# Designing a minibinder for a Hymenobacter immunity protein

The target is a contact-dependent growth inhibition system immunity protein from Hymenobacter.

Target sequence: MSFQELYPRLWNFFCAYFPDADFDNLTDEAVVARYKADARASEVDRAVAELDRLLADAAQWETAADDANRYFETPAEMRQWLLMVRKELTGSAPPLT

Starting minibinder: SEAVRREIEEYLAEIPIEIEALEAAVEKLTGEIAEEYRAAIEEVKAKHEEHAAEYEAGGLTPAELESLKDKVYIVLMEVVQALRRVERALQ

Co-folded model of the target and the binder:
């Protein structure tokens, strides 16, 4: 299945928000804030649930980064970026388990 | 599962509204790009009709309803993203 089919909320969020913000000189944190302001609260909750699944699904990370027009040299950098996105969406640290 | 059904119904109702907005915006474009958007609109209309019929036929399991919700959400977001792109092009 495609990234869009597996992670539809993240597909929309990453494709629609991060590439346009590059032209606006926004930080990635500001991009997440823009998404939260635009999206329904229920869709933000679903995006967080998808993000938790994506964090355990490293095979899809290259596609996710490509959709956001981001490049990460290592999986650790990508993981830190995903954790930043999750933190900004929820306003809290990710669960330890 | 009633929450999932409500969401599907909301998305299905929003799609034609967004398509109408997209059609109006595309009428202001010219050339090959306008024709490409018109073709994409016809594809989205077909997906919308298919998903609406699938929903109205009933008999879906909870897992199938979740899958349909995601499919309908994708169609809605494709239209919304296209509308944003056309509106930006018209500025």

All structures and binding changes here are computer predictions, not measurements.

## Helix 2 and the binder's tyrosines

Should I expect leucine in place of both Ile33 and Tyr55 to boost binding?

Result: Yes, a boost is predicted, and this mutant becomes the baseline. Both positions lie in the binder's helix 2, without lasting target contact before or after. The contacts do not explain the gain, which may come through the binder's own fold.

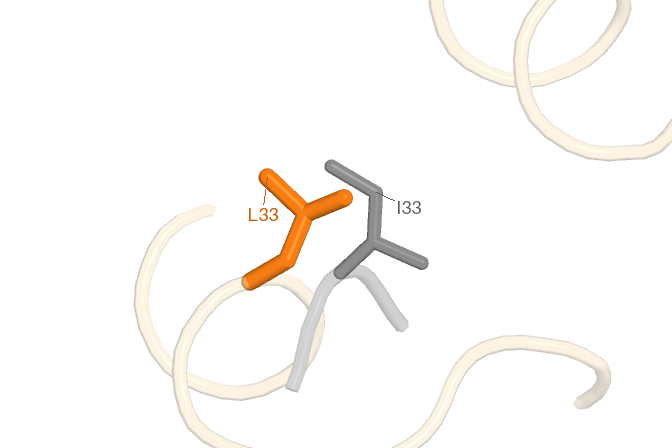
Leucine in place of Ile33, with no target residue near enough to draw; close-ups show old side chains gray, new ones orange and target residues blue. Dashes in these pictures mark polar contacts in a single prediction; a bond that most other predictions lack is treated as absent in the text.

What is the verdict on phenylalanine in place of Tyr73 with methionine in place of Arg84?

Result: A large predicted hindrance. In helix 3, Tyr73 rests against the target's Pro8, Arg9, Asn12 and Glu43 and hydrogen-bonds to Asn12. Phenylalanine, lacking the hydroxyl, keeps only Pro8 and Arg9. Position 84 is peripheral either way, so the tyrosine's loss is the likelier cause.

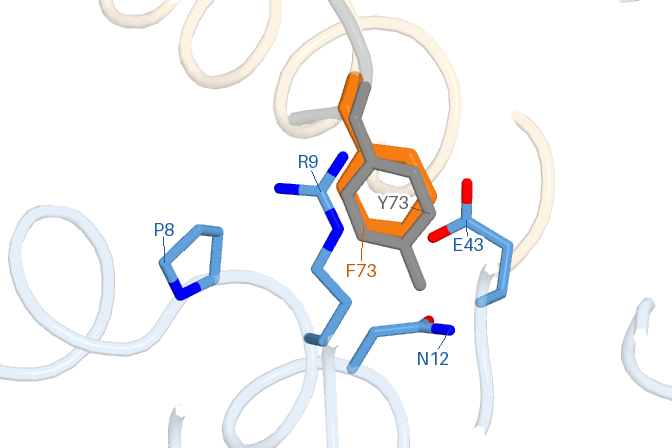
Phenylalanine in place of Tyr73, beside the target's Pro8, Arg9, Asn12 and Glu43.

Good or bad for binding: glutamine in place of Tyr11 with arginine in place of Glu78?

Result: Very bad, by prediction, with no reliable pose for the mutant. In the baseline, Tyr11 of helix 1 meets the target's Arg40 and hydrogen-bonds to Glu43, while Glu78 of helix 3 hydrogen-bonds to the target's Gln4 and lies against Trp11. A long, positive arginine may fit poorly there, but neither change is isolated.

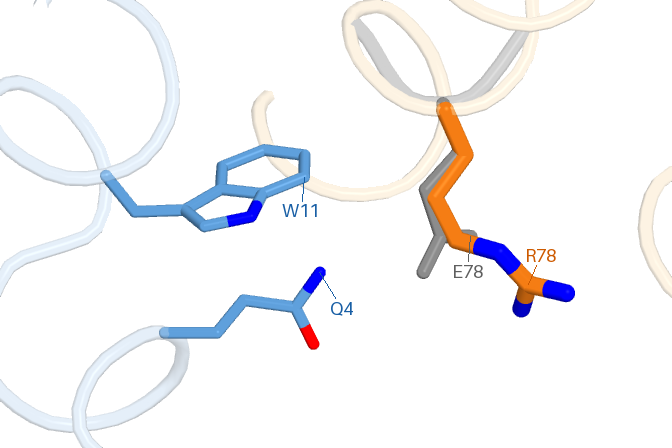
Arginine in place of Glu78, overlaid on the earlier pose near the target's Gln4 and Trp11.

Does the mutant with phenylalanine in place of Tyr11 and lysine in place of Arg88 bind more tightly than the baseline?

Result: No, less tightly in the model. Phenylalanine loses the hydrogen bond and only grazes the target's Arg40 and Glu43. Lys88, late in helix 3, keeps the salt bridge to the target's Asp20, and the binder's Glu66 replaces Glu7 as partner to the target's Arg46. Which difference matters is unclear.

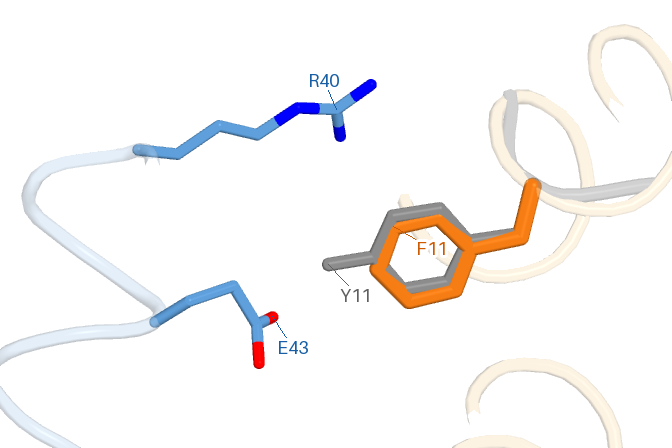
Phenylalanine in place of Tyr11, near the target's Arg40 and Glu43.

## Around the target's arginines

Would leucine in place of both Lys69 and Ala89 be preferred over the baseline?

Result: Yes, it is predicted to bind far better and becomes the new baseline. Lys69, in helix 3, holds a positive charge near the target's Arg9 and Arg46. Leucine keeps the contact with Arg46 without that repulsion, and the binder's Tyr11 settles against the target's Glu43. Position 89 stays off the interface, so charge relief is the likely explanation.

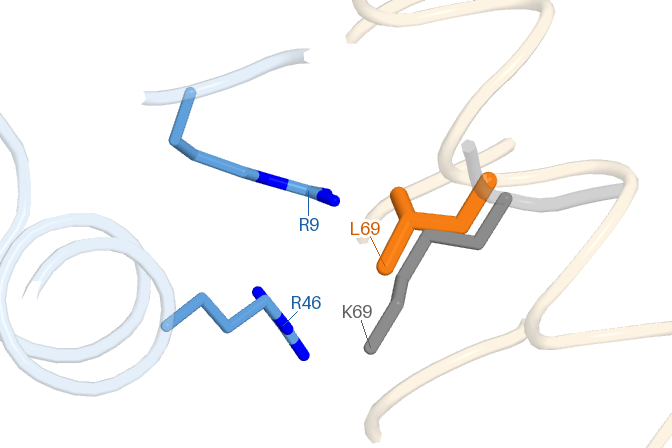
Leucine in place of Lys69, beside the target's Arg9 and Arg46.

Should I expect methionine in place of Leu69 with asparagine in place of Asp70 to boost binding?

Result: No, expect about the same binding, so the baseline stays. Methionine leans on the target's Arg46 as leucine does. Asparagine stays against the target's Pro8 and trades the salt bridge with Arg9 for a hydrogen bond, suggesting that a charge at 70 is optional.

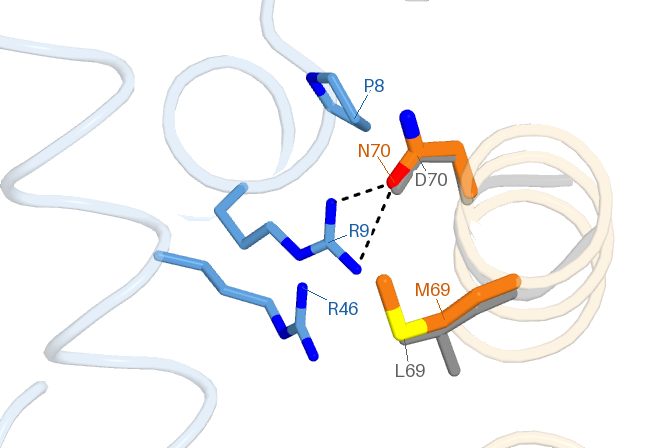
Methionine in place of Leu69 and asparagine in place of Asp70, with the target's Pro8, Arg9 and Arg46.

Is arginine in place of His48 with alanine in place of Leu89 a help, a hindrance or neither?

Result: Neither, the model says. Position 48, in helix 2, and position 89 remain off the interface, although the binder's Arg84 gains a hydrogen bond to the backbone of the target's Ala16. Since Leu89 can be given up here, Leu69 probably accounts for the earlier gain.

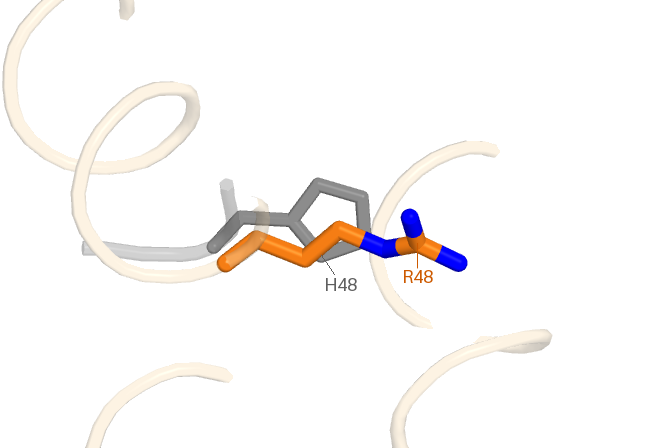
Arginine in place of His48, with no target residue near enough to draw.

Good or bad for binding: lysine in place of Glu7 with tyrosine in place of Leu69?

Result: Neither good nor bad, as computed. Glu7, in helix 1, hydrogen-bonds to the target's Ser42 and pairs with Arg46, but sits near the like-charged Glu43. Lysine merely brushes Ser42. Tyr69 keeps the Arg46 contact and hydrogen-bonds to Glu43, while the binder's Glu66 takes over the salt bridge, perhaps compensating.

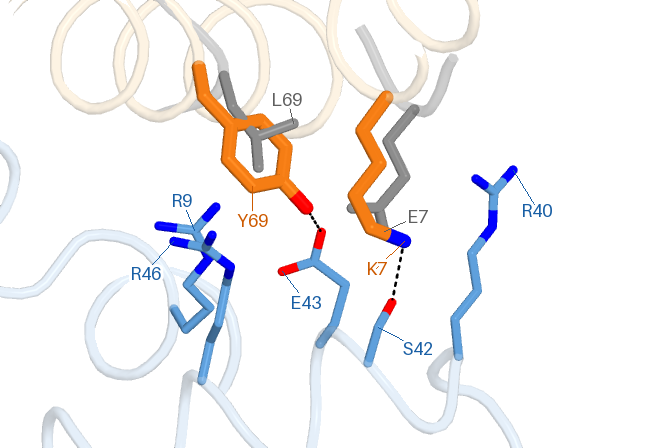
Lysine in place of Glu7 and tyrosine in place of Leu69, with the target's Arg9, Arg40, Ser42, Glu43 and Arg46.

## The middle of helix 3

Does the mutant with alanine in place of Glu78 and isoleucine in place of Gln81 bind more tightly than the baseline?

Result: No, weaker binding is predicted. Alanine loses the hydrogen bond to the target's Gln4 and hardly reaches Trp11. Isoleucine preserves glutamine's packing against the target's Trp11 and Ala16 but cannot hydrogen-bond to Asn12. Either loss could contribute.

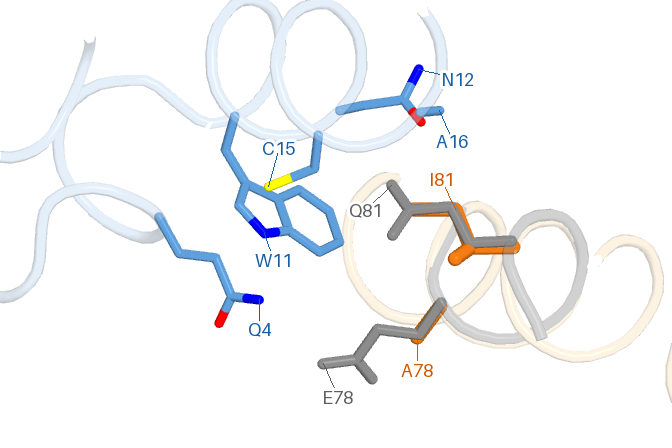
Alanine in place of Glu78 and isoleucine in place of Gln81, with the target's Gln4, Trp11, Asn12 and Ala16.

Would glutamate in place of Leu69 with threonine in place of Ile74 be preferred over the baseline?

Result: No, the baseline is predicted to bind far better, and the mutant cannot be placed reliably. Glutamate might seem suited to the target's Arg46, but it comes with a smaller, more polar replacement for Ile74, which covers the target's Gln4 and Pro8. Their effects cannot be separated.

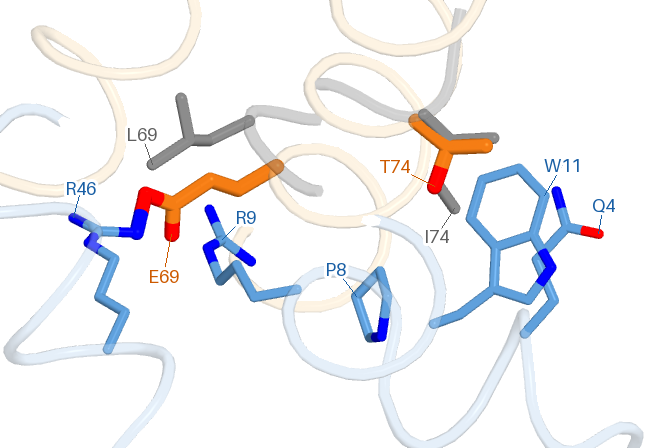
Glutamate in place of Leu69 and threonine in place of Ile74, with the target's Gln4, Pro8, Arg9 and Arg46.

Should I expect arginine in place of Ile74 with methionine in place of Arg84 to boost binding?

Result: No, expect a steep decline. Arg74 still meets the target's Gln4 and Pro8 and also reaches Glu5, but a charged group may be a poor substitute for isoleucine beside a nonpolar proline ring. Met84 remains peripheral, and the binder's Gln81 slips off the target's Ala16.

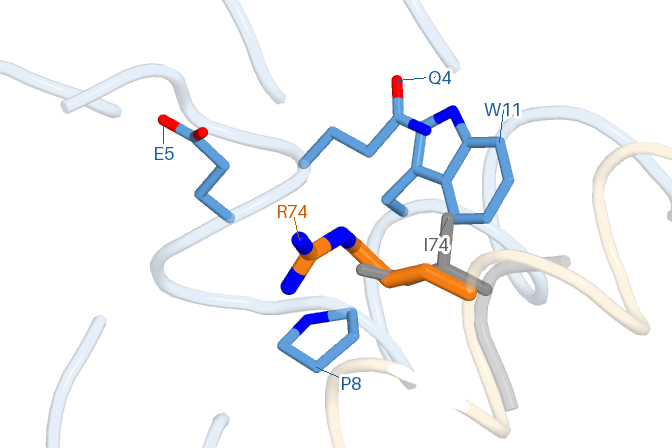
Arginine in place of Ile74, near the target's Gln4, Glu5, Pro8 and Trp11.

What is the verdict on glutamate in place of Gln81 with lysine in place of Arg88?

Result: A major hindrance in the model. Glutamate loses the hydrogen bond to the target's Asn12 and the packing against Trp11, only skimming Asn12 and Ala16. Lys88 still pairs with the target's Asp20. This points toward position 81, where a charged group cannot donate a hydrogen bond as the amide can.

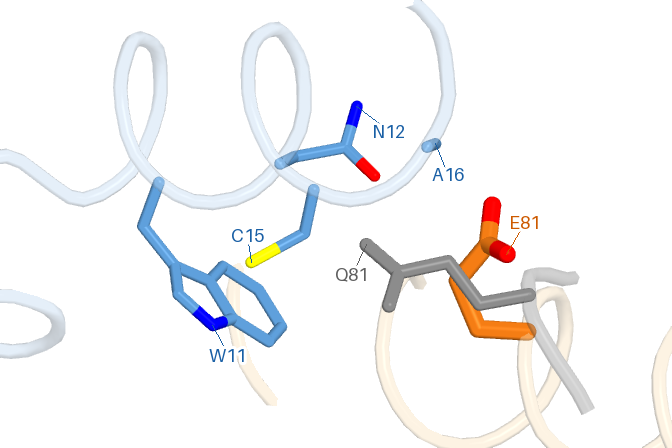
Glutamate in place of Gln81, near the target's Trp11, Asn12, Cys15 and Ala16.

Good or bad for binding: lysine in place of Arg6 with threonine in place of Ile74?

Result: Very bad, as predicted by the model. Position 6, in helix 1, has no lasting target contact either way. Threonine keeps the target's Gln4 but loses Pro8, so reduced nonpolar cover over the proline is the probable cost.

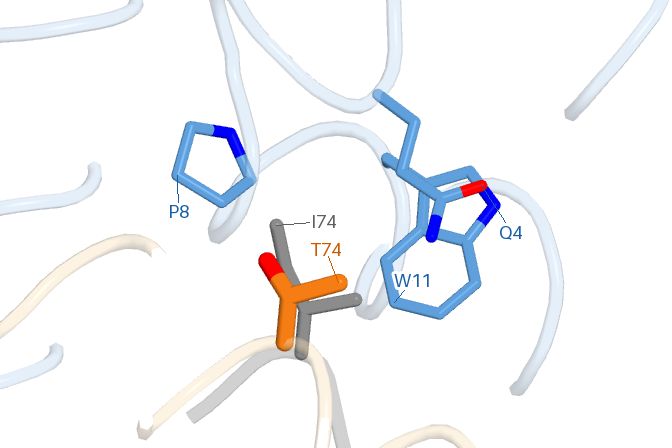
Threonine in place of Ile74, near the target's Gln4, Pro8 and Trp11.

Does the mutant with aspartate in place of Glu66 and valine in place of Gln81 bind more tightly than the baseline?

Result: No, far less tightly by prediction. Asp66, early in helix 3, gives up a faint contact with the target's Arg46. Valine, short and nonpolar, loses the target's Trp11 and the Asn12 hydrogen bond. The binder's Met77 also leaves Trp11, and these losses seem to outweigh a new contact between its Arg84 and the target's Tyr17.

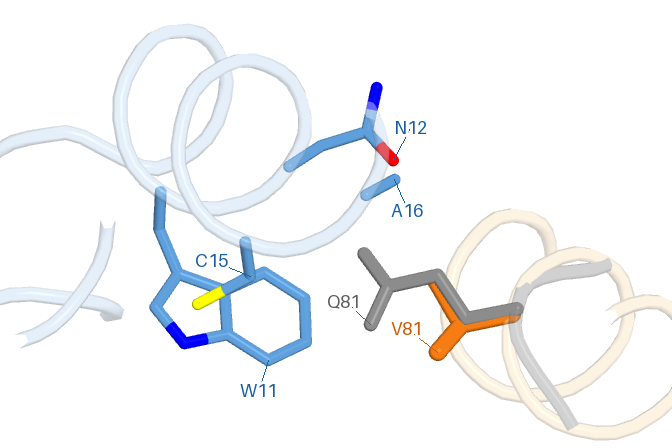
Valine in place of Gln81, near the target's Trp11, Asn12, Cys15 and Ala16.

Would lysine in place of both Glu7 and Gln81 be preferred over the baseline?

Result: No, the baseline is strongly favored by the model, which finds no dependable pose for the mutant. Lys7 is tolerated alongside Tyr69, so suspicion falls on a charge at 81, beside the target's Trp11 and Ala16. Without Tyr69, however, Lys7 may also contribute.

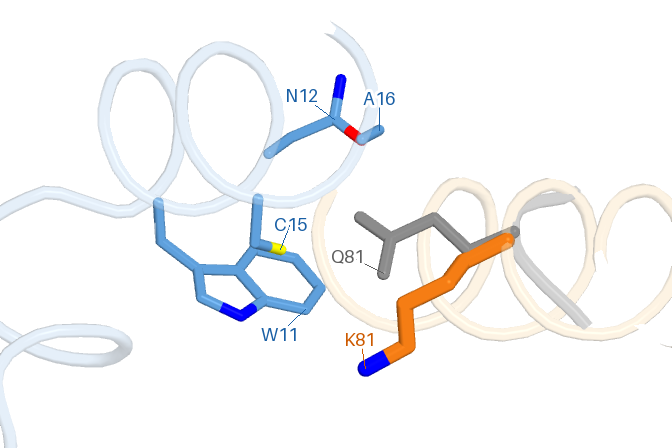
Lysine in place of Gln81, overlaid on the earlier pose near the target's Trp11, Asn12, Cys15 and Ala16.

## Helix 1 and its neighbors in helix 3

Should I expect glutamate in place of Tyr11 with alanine in place of Leu89 to boost binding?

Result: No, expect little change. Glu11 loses tyrosine's contacts with the target's Arg40 and Glu43, and position 89 stays clear. The binder's Tyr73 now hydrogen-bonds to Glu43, its Glu66 pairs with the target's Arg46, and its Glu7 escapes the repulsion from Glu43. Tyr11 thus seems dispensable when others compensate.

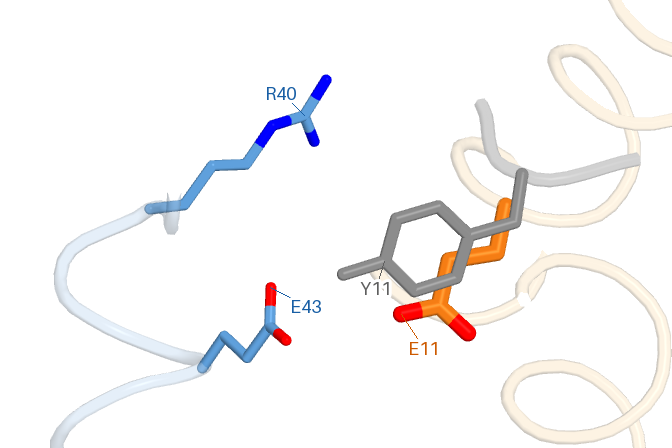
Glutamate in place of Tyr11, near the target's Arg40 and Glu43.

Is lysine in place of Glu7 with histidine in place of Glu66 a help, a hindrance or neither?

Result: A severe predicted hindrance, with no trustworthy pose. Glu66 supplies the salt bridge to the target's Arg46 in the tolerated Lys7 mutant. Removing both acids plausibly leaves that arginine without a partner.

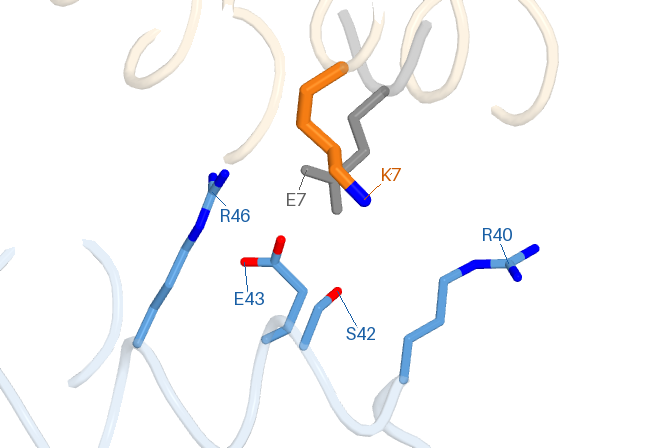
Lysine in place of Glu7, with the target's Arg40, Ser42, Glu43 and Arg46.

Good or bad for binding: serine in place of Asp70 with methionine in place of Ile74?

Result: Very bad in the model. Serine hydrogen-bonds to the target's Arg9, as the tolerated asparagine does, but loses Pro8. Methionine meets the target's Gln4 and Glu5 and also leaves Pro8. Uncovering the proline probably matters more than losing the salt bridge.

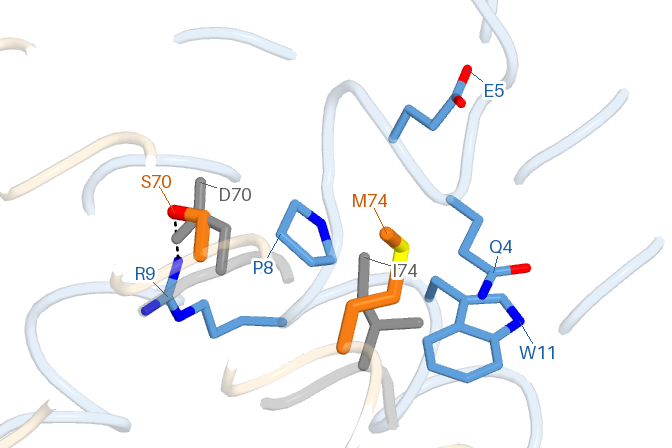
Serine in place of Asp70 and methionine in place of Ile74, with the target's Gln4, Glu5, Pro8 and Arg9.

Does the mutant with arginine in place of Glu14 and glutamine in place of Arg88 bind more tightly than the baseline?

Result: No, about as tightly by prediction, so the baseline stays. Arg14, in helix 1, loses the salt bridge to the target's Arg40, and the binder's Tyr11 also leaves that residue. Gln88 hydrogen-bonds to the target's Asp20, and the binder's Arg84 to the backbone of Ala16. Both outlying salt bridges appear replaceable.

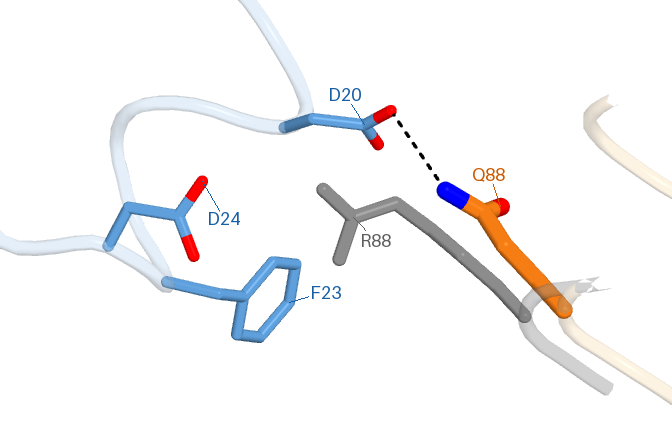
Glutamine in place of Arg88, near the target's Asp20, Phe23 and Asp24.

## The whole interface

The best design carries leucine in place of Ile33, Tyr55, Lys69 and Ala89. It is predicted to bind far better than the start, with a confidently modelled interface.

Final sequence: SEAVRREIEEYLAEIPIEIEALEAAVEKLTGELAEEYRAAIEEVKAKHEEHAAELEAGGLTPAELESLLDKVYIVLMEVVQALRRVERLLQ

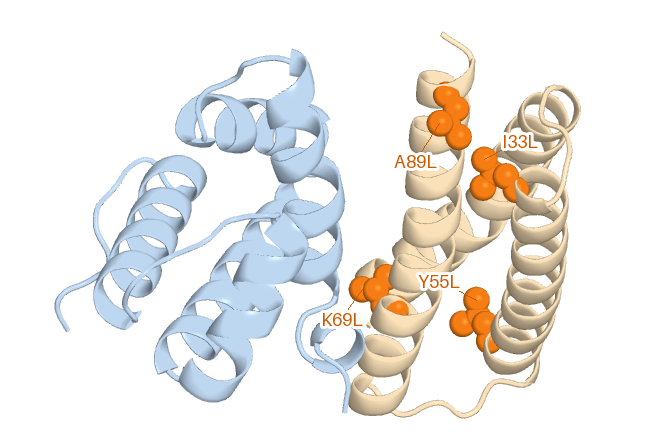
The final complex, with the target pale blue, the binder pale orange and the changed side chains as orange spheres.

The predictions favor a binder whose helix 3 covers the target's Pro8, Trp11 and Asn12. That means a compact, branched isoleucine at 74, tyrosine at 73 and glutamine at 81 for both packing and hydrogen bonding, and glutamate at 78 facing the target's Gln4. Met77 also lies against the target's Trp11 and Asn12, but is never varied. Because changes come in pairs, these preferences are inferences.

Near the target's Arg9 and Arg46, the predictions favor an uncharged leucine, methionine or tyrosine at 69, aspartate or asparagine at 70, and an acid at 7 or 66. Binder positions 11, 14 and 88 look more adaptable, though some mutants there fare worse. They argue against lysine at 69, charged or short side chains at 74 and 81, uncovering the target's Pro8, and removing both acids beside its Arg46.